Shaping a nanobody to the surface of a PadR family regulator

This site asks a binder to cover aromatic rings and flat, nonpolar patches while satisfying the charged and amide side chains scattered among them, across a surface built from helices, strands and loops. The target is a PadR family transcriptional regulator from Lysinibacillus alkalisoli, possibly just one domain of it, and the binder is a nanobody of 124 residues. Every structure here is a prediction, and every change in binding is a computer's assessment of that prediction rather than a measurement.

The target sequence is: MYDMFMDNNNEKWLNQLKKGMLELSVLLILKKGDSYGYEIVKTMNQLEAFTISQAAIYPVLKRLLTAQYITSYWVEVENNPARKYYKITEEGISLLTQRMVDYESLYTAIQFLDKEL

The starting nanobody is: QVQLVESGGGLVQTGDSLRLSCAASGRTDSIYVMGWFRQAPGKERELVAAIDVSDGSTYYADFAKGRFTISRDNAKNMLYLRMSSLKPEDTAVYYCAAEAVEIKSGRLTHEQYWGQGTQVTVSS

Residues are numbered sequentially along each chain, not by an antibody scheme. At the outset, the nanobody's CDR2 lies against the target's strand residues Trp74 and Lys84 and reaches helical Tyr58. CDR1 and CDR3 meet the target's helical Tyr38, while CDR3 and the framework gather around its loop from Asn79 to Pro81. Each step is made on the best design so far, the incumbent, and judged against it.

The first step combines Glu99Leu and Thr109Val in CDR3, and the calculation strongly disfavors it. Glu99 lies against the target's Asn80 and Pro81 and forms a salt bridge with Arg83, whereas Thr109 has no lasting contact. The variant cannot be placed reliably. Leucine cannot pair with arginine, which makes it the likelier cause, though the substitutions are not tested separately.

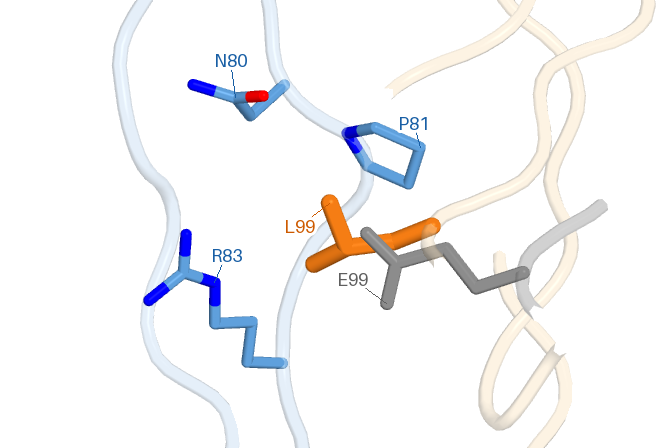
Glu99Leu beside the target's Asn80, Pro81 and Arg83, with the old side chain gray, the new one orange and target residues blue. Each close-up shows one of several predicted models, with close polar atoms joined by dashes; a bond that most other predictions lack is treated as absent in the text.

With Gly35His in CDR1 and Tyr59Arg in CDR2, the modelled interaction gets much weaker. Gly35 only grazes the target's Pro81, while Tyr59 rests against Trp74 and Glu76 and hydrogen-bonds to the latter. Arginine might seem a natural partner for that glutamate, but no dependable complex emerges. Losing the ring or crowding the space at the glycine could each be responsible.

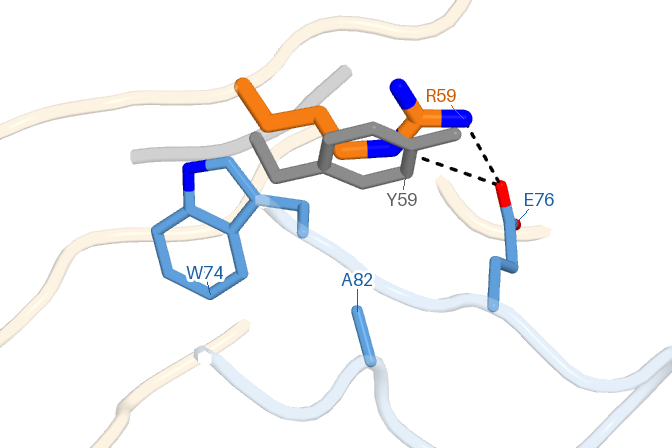
Tyr59Arg with the target's Trp74, Glu76 and Ala82.

Ala50Arg in CDR2, together with Leu108Val in CDR3, is heavily disfavored by the calculation. Ala50 sits just within reach of the target's Trp74 and Ala82, and Leu108 leans on Lys42. The variant's position is uncertain, so I can only suggest that arginine needs more room than alanine leaves, or that valine falls short of the helix.

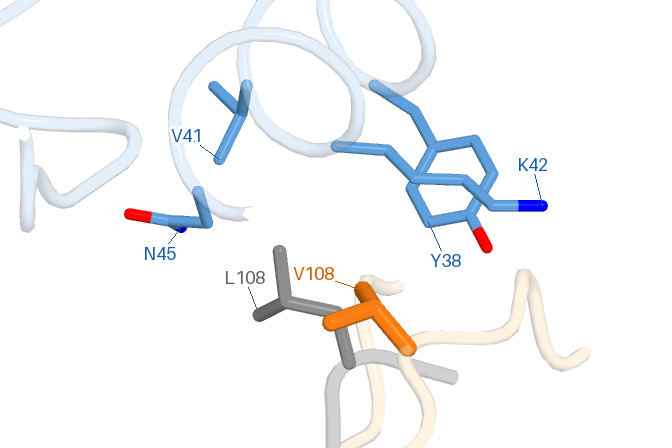
Leu108Val, laid onto the earlier design's pose, near the target's Tyr38, Val41, Lys42 and Asn45.

Next come Asp52Tyr in CDR2 and Leu108Gly, and the modelled interaction weakens sharply. Asp52 lies against the target's Trp74 and Lys84. Tyrosine brings bulk there and removes a negative charge near the lysine, while glycine gives up the side chain that meets Lys42. With no trustworthy placement, the two effects cannot be disentangled.

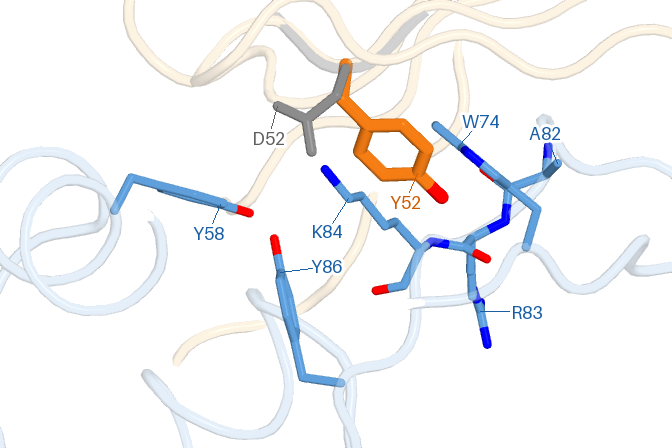
Asp52Tyr, laid onto the earlier design's pose, among the target's Tyr58, Trp74, Ala82, Arg83, Lys84 and Tyr86.

The CDR1 pair Tyr32His and Val33Lys is disfavored by a wide margin in the calculation. Tyr32 contacts the target's Tyr38 and Val33 contacts its Pro81, both largely nonpolar pairings. The replacements are more polar, and lysine brings positive charge toward an already basic stretch. Either may explain why the model finds no convincing arrangement.

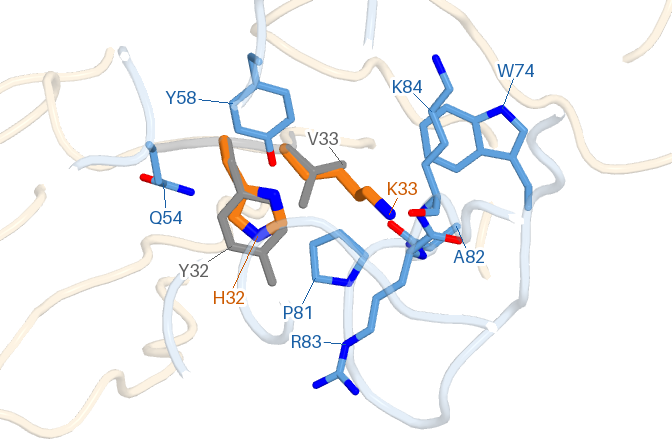
Tyr32His and Val33Lys, laid onto the earlier design's pose, with target residues including Tyr58, Trp74, Pro81 and Arg83.

Tyr59Lys with Gln112Leu in CDR3 makes the modelled interaction far weaker. Lysine replaces the ring beside the target's Trp74 and Glu76, and leucine cannot reproduce the hydrogen bond that Gln112 makes to Asn80. The binding geometry becomes uncertain, and either loss could contribute.

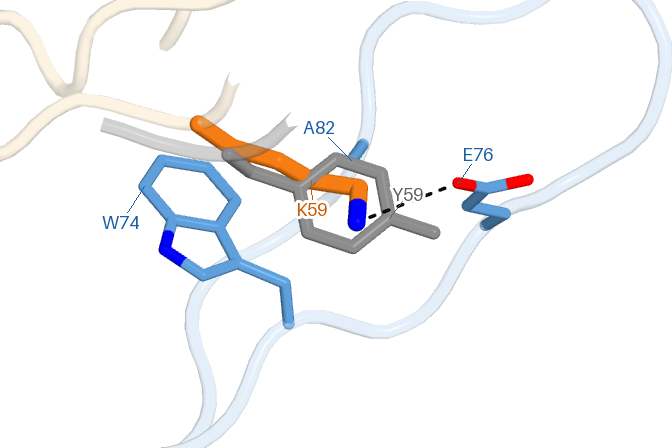
Tyr59Lys near the target's Trp74, Glu76 and Ala82.

Tyr59Gly, made alone, is strongly disfavored by the calculation. Glycine offers neither a surface for the target's Trp74 nor a hydroxyl for Glu76, and the nanobody no longer settles reliably. This isolates position 59, and suggests that losing the tyrosine could have been enough to undo the arginine and lysine variants too.

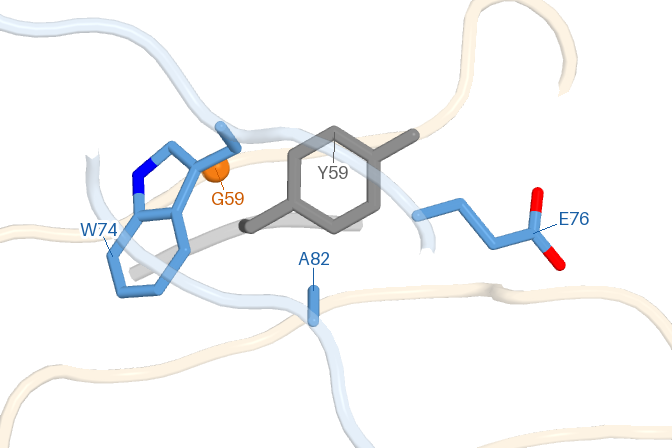
Tyr59Gly with the target's Trp74, Glu76 and Ala82.

With Ser54Tyr in CDR2 and Thr109Pro, the modelled interaction gets stronger. The binder's Ser54 touches only the target's Tyr58. Tyrosine keeps that contact and extends to the target's Gln54, lying against it and forming a hydrogen bond. Position 109 has no persistent contact before or after, so the larger ring is the more plausible source of the gain, although the pair is tested together. Both substitutions enter the incumbent.

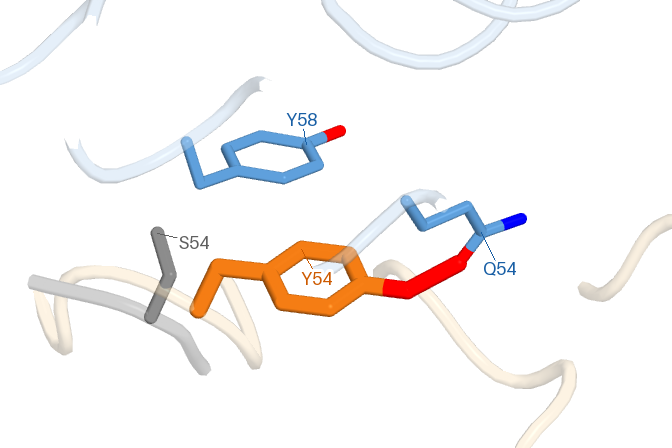
Ser54Tyr against the target's Gln54 and Tyr58.

Asp55Gln in CDR2 leaves the modelled interaction much weaker. The aspartate forms a salt bridge with the target's Lys84, and the glutamine variant has no well-defined placement. An amide can accept a hydrogen bond but cannot balance a positive charge, so I infer that this position depends on the charge, perhaps also on aspartate's shorter reach.

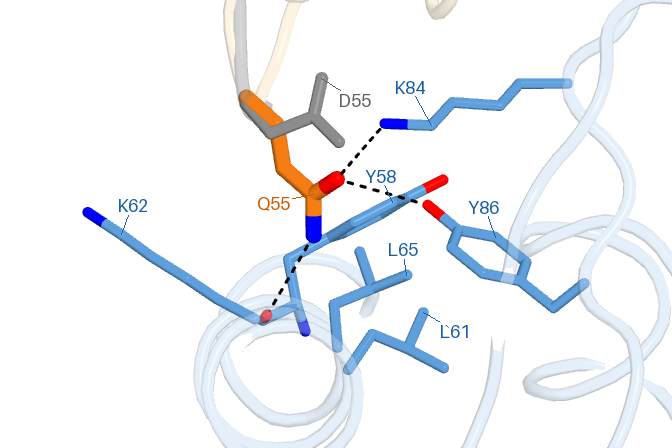
Asp55Gln with the target's Lys84 and nearby Tyr58, Lys62 and Tyr86.

The calculation strongly disfavors Asp52Ser combined with Tyr59Asp. In the incumbent both binder positions touch the target's Trp74, so shortening them probably leaves its ring poorly covered. Asp59 would also bring a carboxylate toward Glu76. No reliable complex results, and because losing Tyr59 is already so costly, this says little about serine at 52.

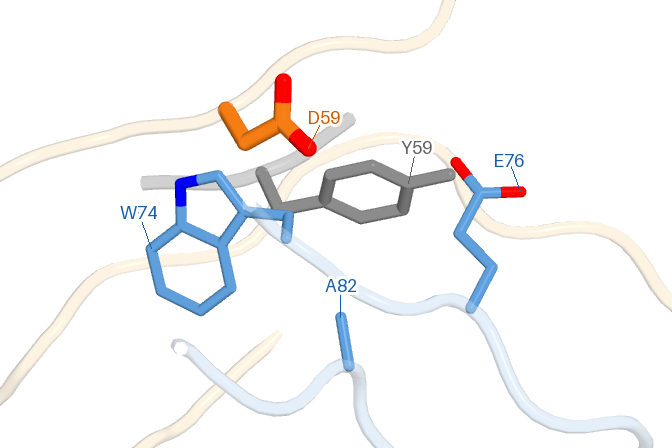
Tyr59Asp beside the target's Trp74, Glu76 and Ala82.

Pro109Thr and His110Ser in CDR3 are favored by the calculation. His110 lies against the target's Arg83 and hydrogen-bonds to it and to Tyr36. Serine gives these up and contacts Tyr38 instead, which the restored Thr109 just brushes. Elsewhere, the binder's Tyr54 loses its hydrogen bond to the target's Gln54. A gain despite these losses is not readily explained by the contacts, though a smaller residue may let CDR3 settle against Tyr38. Both substitutions are carried forward.

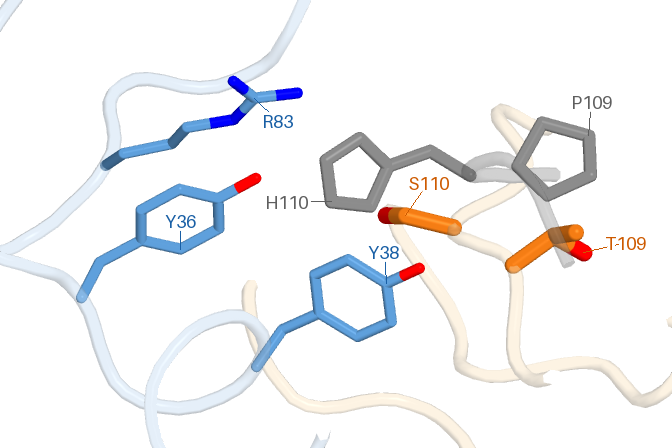
His110Ser and Pro109Thr with the target's Tyr36, Tyr38 and Arg83.

Ala50Tyr on its own weakens the modelled interaction severely. Alanine makes only glancing contact with the target's Trp74 and Ala82, which might look like a gap to fill, yet the tyrosine variant cannot be positioned with any assurance. Together with the earlier arginine variant, this suggests there is too little room for a large side chain.

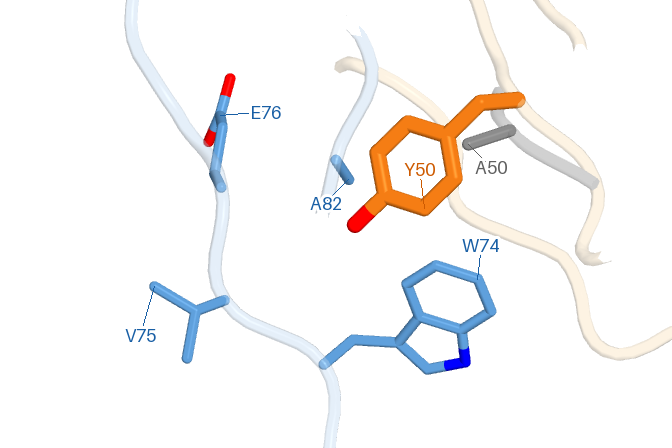
Ala50Tyr near the target's Trp74, Val75, Glu76 and Ala82.

Tyr54Leu is disfavored by the calculation. The tyrosine spans the target's Gln54 and Tyr58, whereas leucine keeps only Tyr58, as the original serine did. The tyrosine's hydrogen bond is already absent in the incumbent, so the ring's reach and breadth seem to matter more than being hydrophobic alone.

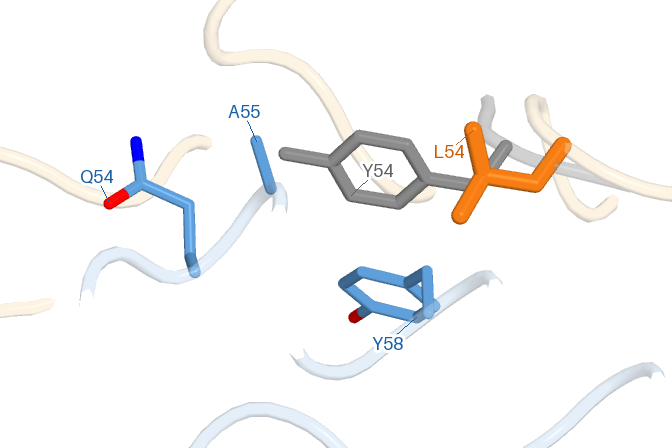
Tyr54Leu facing the target's Gln54, Ala55 and Tyr58.

For Asp52Phe with Leu108Tyr, the modelled interaction is far weaker. Phenylalanine keeps the contact with the target's Trp74 and adds Tyr58 and Lys84. Tyr108 retains leucine's contacts with Val41 and Asn45, but exchanges a backbone hydrogen bond to Tyr38 for a hydrogen bond to the backbone of the target's Ile52. These contacts do not account for so large a loss. Two bulky rings may strain the fit, but neither is tested alone.

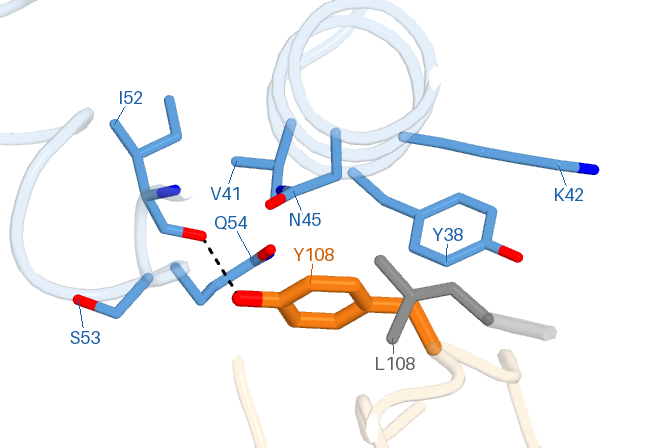
Leu108Tyr with target residues including Tyr38, Val41, Asn45 and Ile52.

Asp52Gln strengthens the modelled interaction. Where aspartate touches the target's Trp74, glutamine lies against Tyr58 and Lys84 and hydrogen-bonds to Tyr86. The binder's Ala50, Ser57 and Glu99 also gain contact with the target's Ala82, Lys84 and Asn80, respectively. Phenylalanine reached Tyr58 and Lys84 too, so glutamine's advantage plausibly lies in a slim, flexible chain ending in an amide. This variant becomes the incumbent.

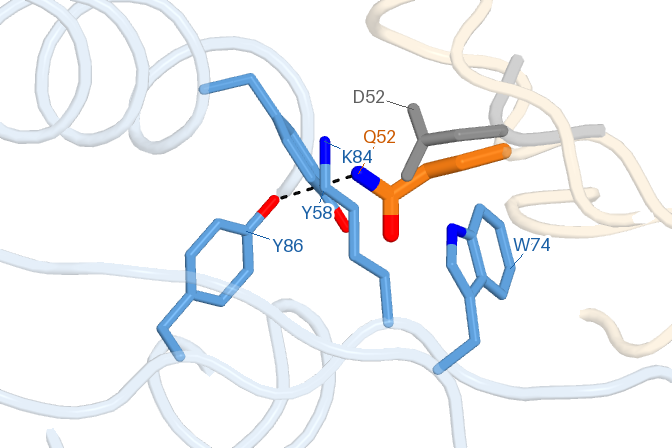
Asp52Gln among the target's Tyr58, Trp74, Lys84 and Tyr86.

That design is the best overall, differing from the start by Asp52Gln, Ser54Tyr and His110Ser. The calculation favors it greatly over the starting nanobody, although its predicted interface carries only moderate confidence.

The final sequence is: QVQLVESGGGLVQTGDSLRLSCAASGRTDSIYVMGWFRQAPGKERELVAAIQVYDGSTYYADFAKGRFTISRDNAKNMLYLRMSSLKPEDTAVYYCAAEAVEIKSGRLTSEQYWGQGTQVTVSS

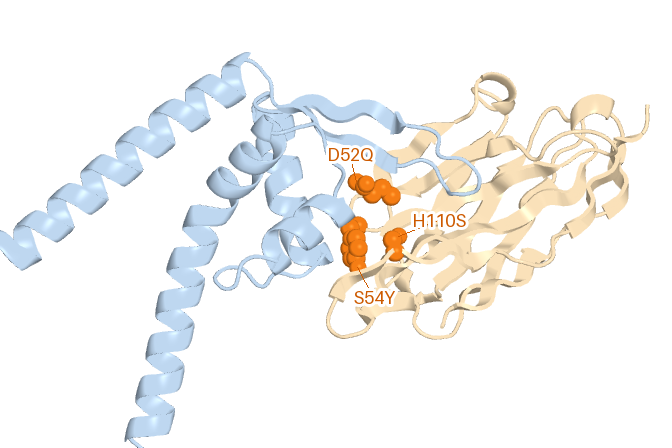
The whole final complex, with the target pale blue, the binder pale orange and side chains that differ from the start as orange spheres.

For this target, the predictions most clearly favor a carefully matched CDR2. The binder does best with tyrosine at 59 against the target's Trp74 and Glu76, aspartate at 55 for Lys84, tyrosine at 54 across Gln54, Ala55 and Tyr58, and glutamine at 52 reaching Tyr86. Position 50 is best kept small. Single substitutions support each of these preferences.

The evidence elsewhere comes from paired changes and is less certain. It favors keeping the binder's Glu99 opposite the target's Arg83, Gln112 at Asn80, Val33 at Pro81 and Tyr32 at Tyr38. Leucine at 108, threonine at 109 and a small serine at 110 let the CDR3 backbone hydrogen-bond to Tyr38 in the final model. The predictions argue against neutralizing the salt bridges, replacing Tyr59 even with an apparently complementary charge, or adding bulk merely because a residue makes little contact.